Student: An arginine juts from a helix of this bacterial ribonuclease P protein component, beside an exposed sheet. How does a minibinder fit such a site?
Target: HSRCFVVITRPGTGLIGFGTSKGIGTHVKRNRQRRRAQAALRQCSAPTNIDLIVMVKQNAINADLPTMVKELSFLLR
Starting binder: MPRYLQLAEQVRSVIEASSASKDVRNRIRFYLWMVELFELLGREAAVEAVDNALSLLDSSSLPPETKSTASSLLKEIREVIRAAN

The predicted pose of the binder on its target:
């Protein structure tokens, strides 16, 4: 668990999906946070033997991209 | 049991009984997993997962009857998710 994300994994082949918390707000706001999470994940080294779902929490709204990268990297360790 | 979960089980059953390749099976299972997490992930993510599954089926080499059955179920899932409050 982290402030910005919940990460859900299971054994797999490297498939990645994103979701957004209801607390983020409108469709437009949720899409923006999903795109920011995608950008942050591209800077991380994700294992290839898992499938990954990244749930973006409301607190991500206030985080800068480097913080998001740090949190995801930690959760994926 | 919510209707979208019942429908997702039916899609899983159709695909597991089919001649689908390992890749198609893995991707369908992943998209159905996102559908099953609809209440956590949100409507937009779940609908996108359904649309990805539909596109995957459309481009697959599966028999037309299998594609038609699975796609019909997926379209119903999408309707149910879009109608949820």
């Amino acid at each position: 668990h982290s402030r910005c994300f919940v990460v859900i994994t299971r054994p797999g082949t490297g498939l990645i999906g994103f979701g957004t918390s209801k607390g983020i707000g409108t469709h437009v706001k949720r899409n923006r946070q999903r795109r920011r999470a995608q950008a942050a994940l591209r800077q991380c080294s994700a294992p290839t033997n898992i499938d990954l779902i990244v749930m973006v929490k409301q607190n991500a709204i206030n985080a800068d991209l480097p913080t998001m990268v740090k949190e995801l990297s930690f959760l994926l360790r | 049991m919510p209707r979208y979960l019942q429908l997702a089980e039916q899609v899983r059953s159709v695909i597991e009984a089919s001649s689908a390749s390992k890749d198609v099976r893995n991707r369908i299972r992943f998209y159905l997993w996102m559908v099953e997490l609809f209440e956590l992930l949100g409507r937009e993510a779940a609908v996108e997962a359904v649309d990805n599954a539909l596109s995957l089926l459309d481009s697959s080499s599966l028999p037309p009857e299998t594609k038609s059955t699975a796609s019909s179920l997926l379209k119903e899932i999408r309707e149910v998710i879009r109608a949820a409050n």

Tutor: The binder's second helix lies across the sheet, while its third faces that arginine, target R30, and nearby R34. All structures here are modeled, and every verdict on binding is a prediction, not a measurement.

Student: Take L40K+E44L. Binder L40 grazes target I8 and M55, while E44 touches target H27 and forms a salt bridge with R30.

Tutor: The prediction is about level, so the start remains the working design. K40 rests against target I8 and L44 against R30, and that packing may offset the lost bridge.

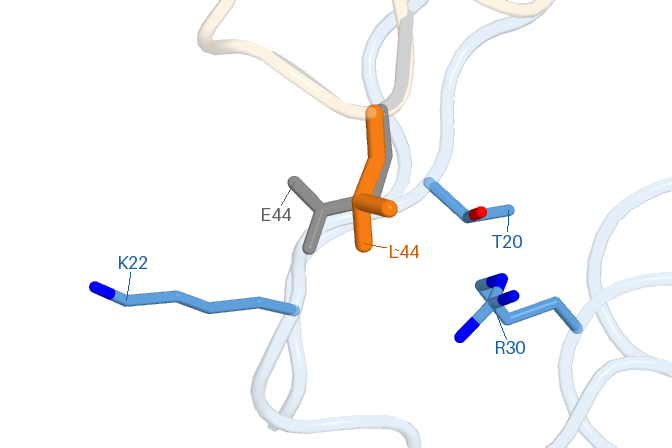
E44L near target T20, K22 and R30, with the old binder overlaid on the new pose (old side chain gray, new orange, target blue). These views use one predicted model apiece and draw its polar contacts as dashes; only those that persist from model to model count as bonds in the text.

Student: What about F30A+E48D? Binder F30 covers target L15, I16, G17, D51 and I53, and E48 pairs with target R34.

Tutor: It comes out ahead in the prediction and becomes the working design. A30 only brushes target L15 and I16, but D48 bridges both R30 and R34. The binder shifts, bringing its N26 and R29 onto target L15, and its W33 off I8 and T9 and onto L52. Either substitution could be responsible.

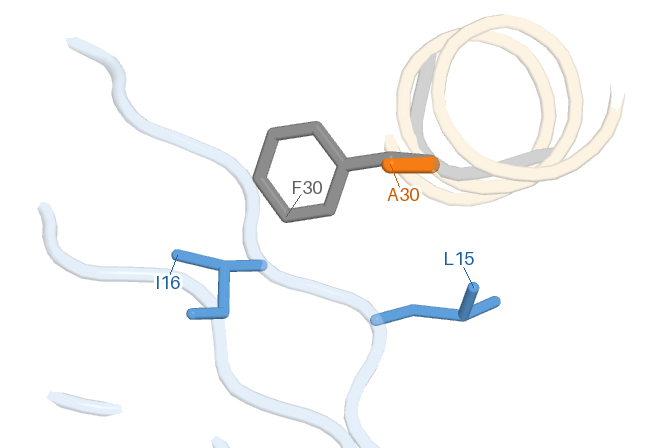
F30A by target L15 and I16, with the old binder overlaid on the new pose.

Student: Binder W33 now lies against target R10, D51, L52 and I53. What does W33V do?

Tutor: Binding is far less likely, by the model, and no reliable pose emerges. Valine probably cannot span the surface that the broad indole ring covers.

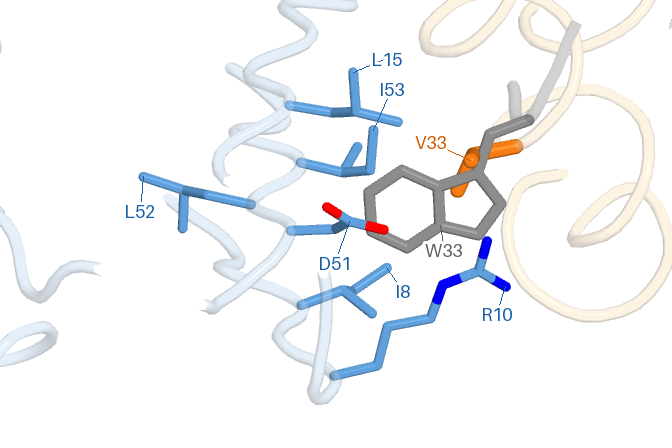
W33V with target I8, R10, L15, D51, L52 and I53.

Student: And R25K, where the binder's arginine has no lasting contact with the target?

Tutor: The calculation favors it, so K25 joins the working design. The lysine makes no lasting contact either, leaving the gain unexplained.

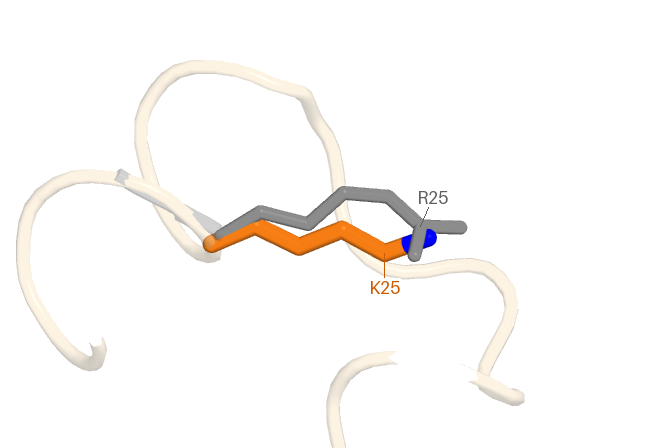
R25K, with no target residue close enough to draw.

Student: In L37H+A45I, the binder's leucine sits on target I8, and its alanine skims T20 and M55.

Tutor: That pair falls far behind in the prediction, without a dependable pose. Histidine may be too polar for I8, or isoleucine too bulky for the alanine's space.

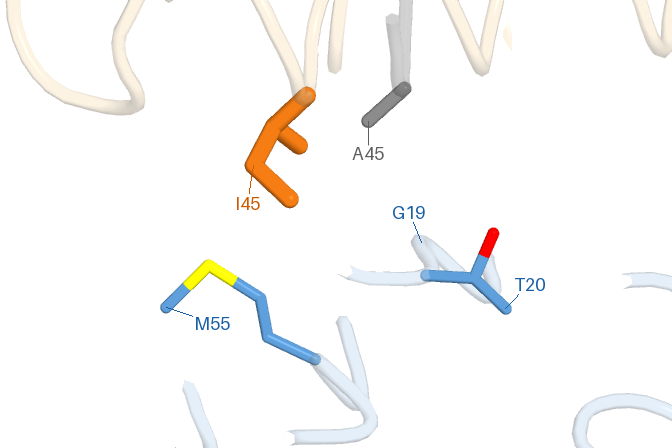
A45I near target G19, T20 and M55.

Student: How about E39P+N52D? Binder E39 has no steady partner on the target, and N52 just reaches R34.

Tutor: This design is predicted to bind more tightly, and both substitutions carry forward. P39 stays off the target, and D52 only grazes R34. An extra negative charge near that arginine may help, though the two effects aren't separated.

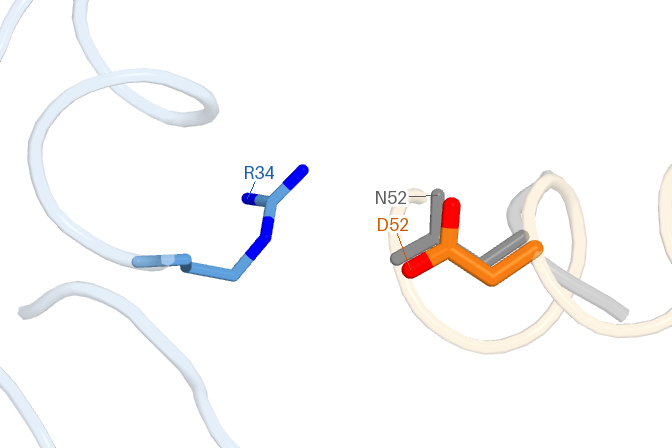
N52D beside target R34.

Student: Consider A30L+W33Q. Binder A30 brushes target L15 and I16, and W33 covers its patch from R10 to I53.

Tutor: The calculation strongly disfavors it. L30 settles against target L15 and I16, but Q33 scarcely reaches D51, and binder M34 leaves target G17 and F18. Given the valine result, losing the ring is the likelier cause.

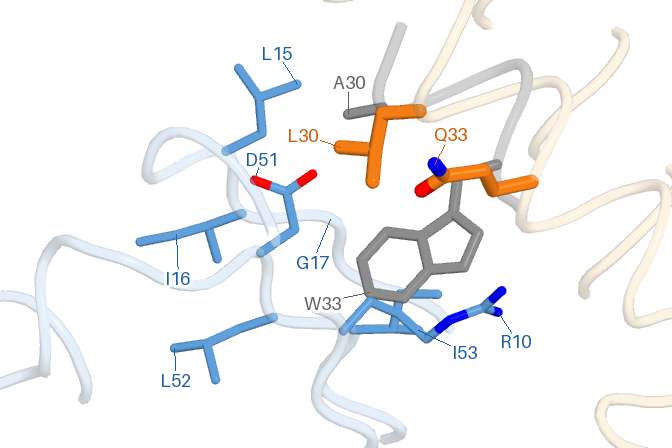
W33Q and A30L with target R10, L15, I16, G17, D51, L52 and I53.

Student: What of L37P+D48E? Binder L37 touches target I8, and D48 bridges R30 and R34.

Tutor: Predicted binding is much weaker. P37 meets target I53 instead, and E48 bridges only R30. Proline may distort the contact helix, and the longer acid may fit less well between the arginines.

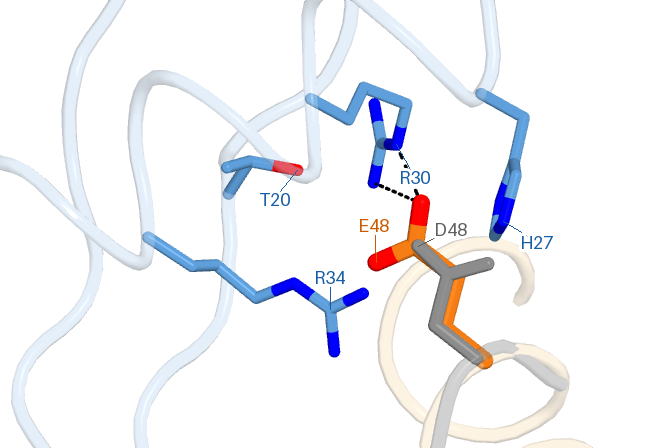
D48E with target T20, H27, R30 and R34.

Student: With M34Q+L40E, the binder changes a methionine lying on target G17, F18 and I53, and a leucine on I8.

Tutor: It comes out behind in the prediction. Q34 keeps target I53 and hydrogen-bonds to the F18 backbone, but E40 finds no steady partner, and binder E44 loses its bridge to R30. The hydrogen bond apparently doesn't repay those losses.

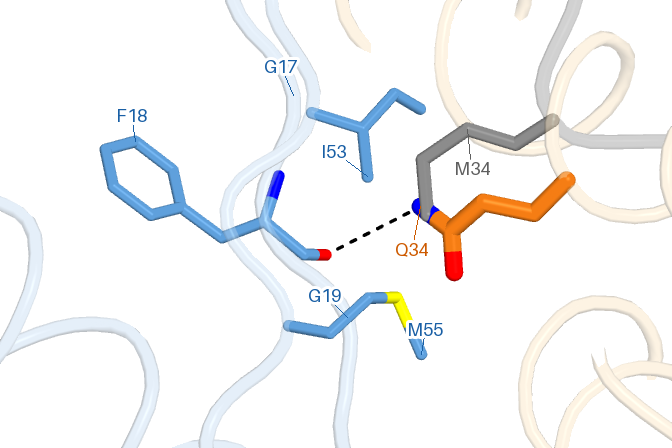
M34Q with target G17, F18, G19, I53 and M55.

Student: What happens with E44Q alone? That binder glutamate lies against target R30 and pairs with its charge.

Tutor: The design is less likely to bind, by the model. Q44 still touches R30, but the salt bridge goes, and binder D48 no longer packs against R34. Charge seems useful in this pose. The earlier tie with L44 involved another background and a second substitution.

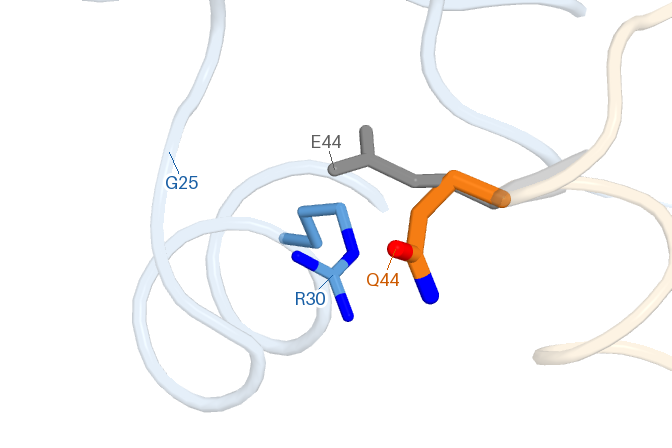
E44Q near target G25 and R30.

Student: And P39K, replacing a binder proline that stays off the target?

Tutor: The prediction hardly moves, so the working design keeps P39. Lysine also stays clear, suggesting that proline isn't specifically needed.

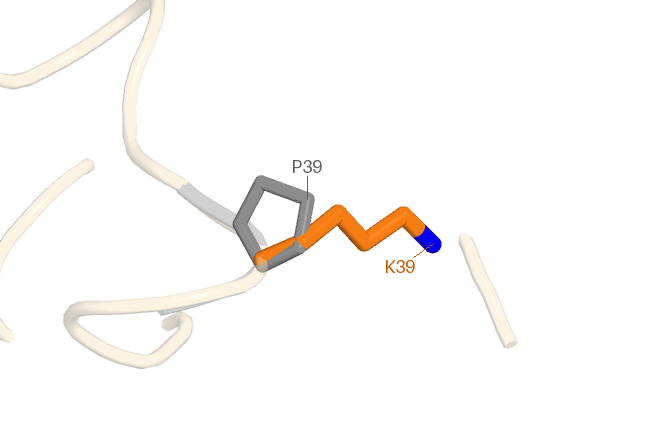
P39K, with no target residue within drawing range.

Student: In R29L+L41F, binder R29 starts on target L15, and L41 on M55.

Tutor: This one is heavily disfavored by the calculation. L29 keeps target L15, and F41 spreads over I8, I53 and M55, while binder L40 loses I8. The ring may displace its neighbor, or the arginine may be missed. More contacts need not mean a better fit.

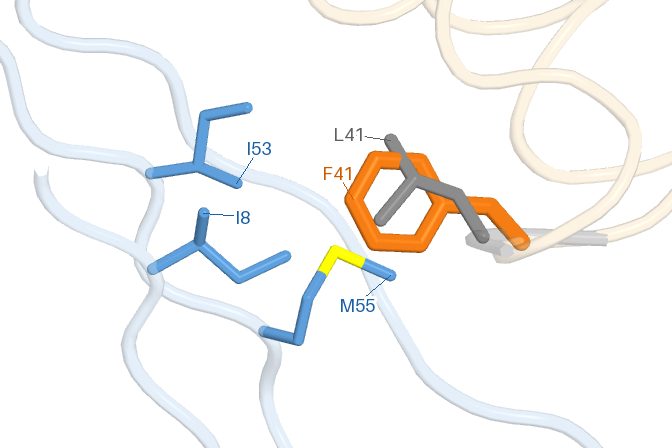
L41F with target I8, I53 and M55.

Student: What about W33I, at the binder tryptophan over target R10, D51, L52 and I53?

Tutor: It is predicted to bind far more weakly. I33 touches target R10, L15, D51 and I53 but misses L52. Being hydrophobic seems insufficient without the ring's flat expanse.

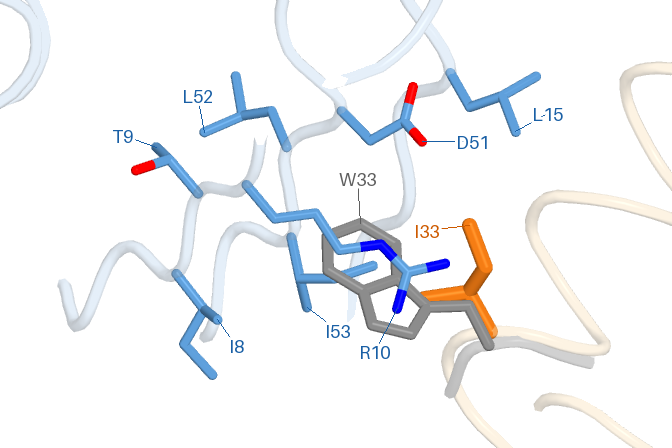
W33I with target I8, T9, R10, L15, D51, L52 and I53.

Student: Take L41Q+E44N. The binder's leucine rests on target M55, and its glutamate bridges R30.

Tutor: The pair lands far behind in the prediction. Q41 moves to target I8, and N44 loses steady contact. Binder D52 gains a bridge to R34 as D48 loses one. Both hydrophobic packing and charge pairing probably suffer.

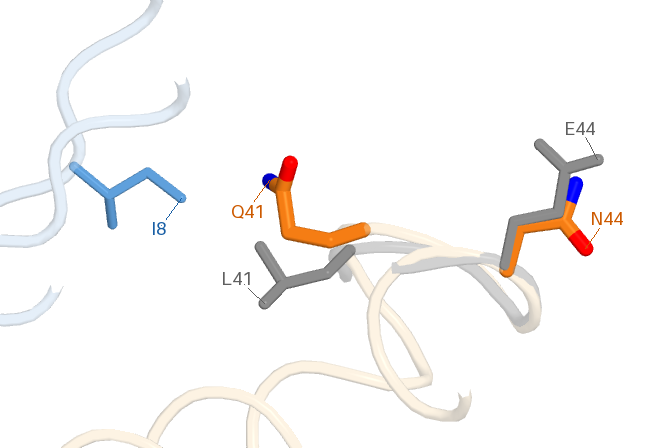
L41Q and E44N with target I8, the old binder overlaid on the new pose.

Student: How does L41I fare, changing the same binder leucine on target M55?

Tutor: The calculation has no real preference, and L41 stays. Isoleucine keeps the M55 contact, as its similar size and greasiness would suggest.

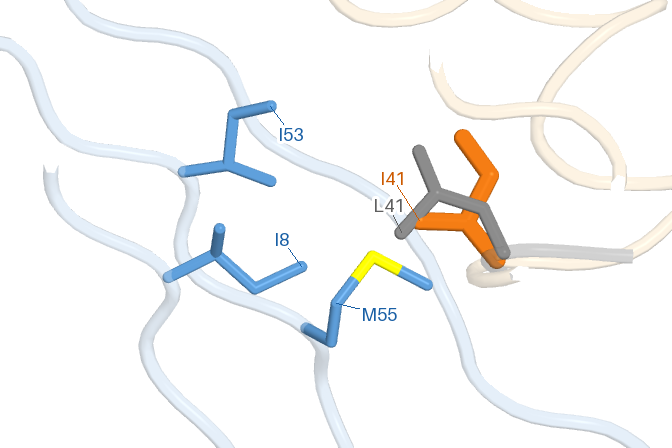
L41I with target I8, I53 and M55.

Student: And K22Q+L40I? Binder K22 has no regular contact with the target, and L40 leans on I8.

Tutor: Binding is about as likely, by the model, so neither is adopted. Q22 stays clear and I40 only grazes target I8, suggesting some latitude there.

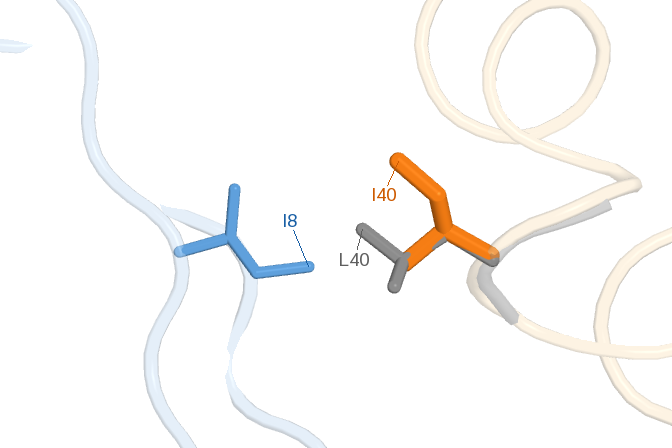
L40I beside target I8.

Student: L37Y+L41I changes the binder leucines on target I8 and M55, respectively.

Tutor: It is disfavored by the calculation, although both contacts persist. Since L41I alone makes little difference, tyrosine is the likely cause, perhaps through its bulk or its hydroxyl.

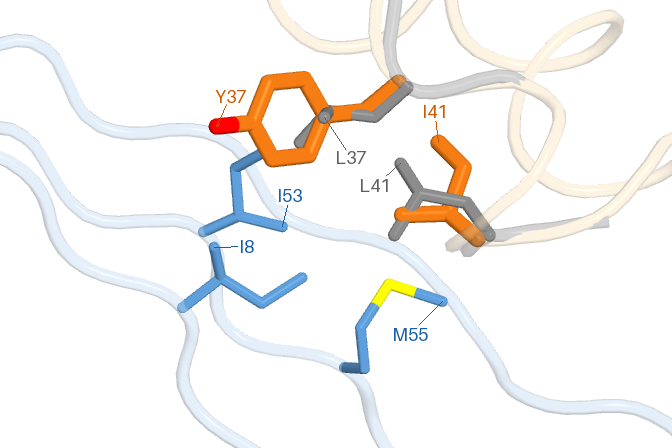
L41I and L37Y with target I8, I53 and M55.

Student: What about L40F+L41E, where binder L40 touches target I8 and L41 touches M55?

Tutor: That design is far less likely to bind, by the model. F40 has no steady contact, and E41 lies against target I8 and M55. Placing a charge on those nonpolar side chains is probably costly, though phenylalanine may share the blame.

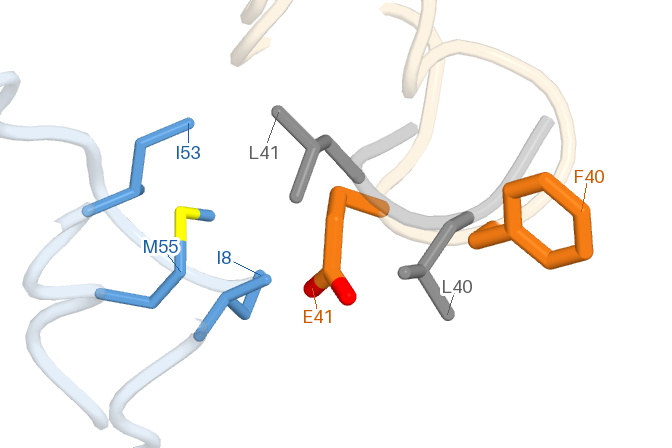
L41E and L40F with target I8, I53 and M55.

Student: Which design is best overall?

Tutor: The working design, carrying R25K+F30A+E39P+E48D+N52D. It comes out far ahead of the start in the prediction, with a confidently modeled interface.
Final binder: MPRYLQLAEQVRSVIEASSASKDVKNRIRAYLWMVELFPLLGREAAVDAVDDALSLLDSSSLPPETKSTASSLLKEIREVIRAAN

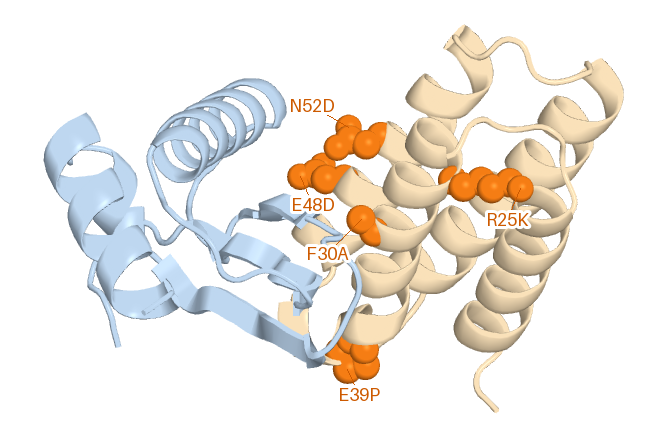
The final complex, with the target pale blue, the binder pale orange and side chains differing from the start as orange spheres.

Student: So what does this target want from a binder?

Tutor: The predictions favor a hydrophobic helix face on the sheet, with acids toward the arginines. The clearest preference is for binder W33 over target R10, D51, L52 and I53. Binder M34 covers target G17, F18 and I53, while leucines at 37 and 40 meet I8, and leucine or isoleucine at 41 meets M55. Binder N26 and R29 rest on target L15, beside a small A30. On the third helix, the favored arrangement has binder E44 pairing with target R30, and D48 with both R30 and R34.

The predictions argue against shrinking W33 or neutralizing E44 in this pose. They also disfavor designs with aromatic, polar or helix-breaking residues at binder 37 or 41, though that evidence comes from paired substitutions.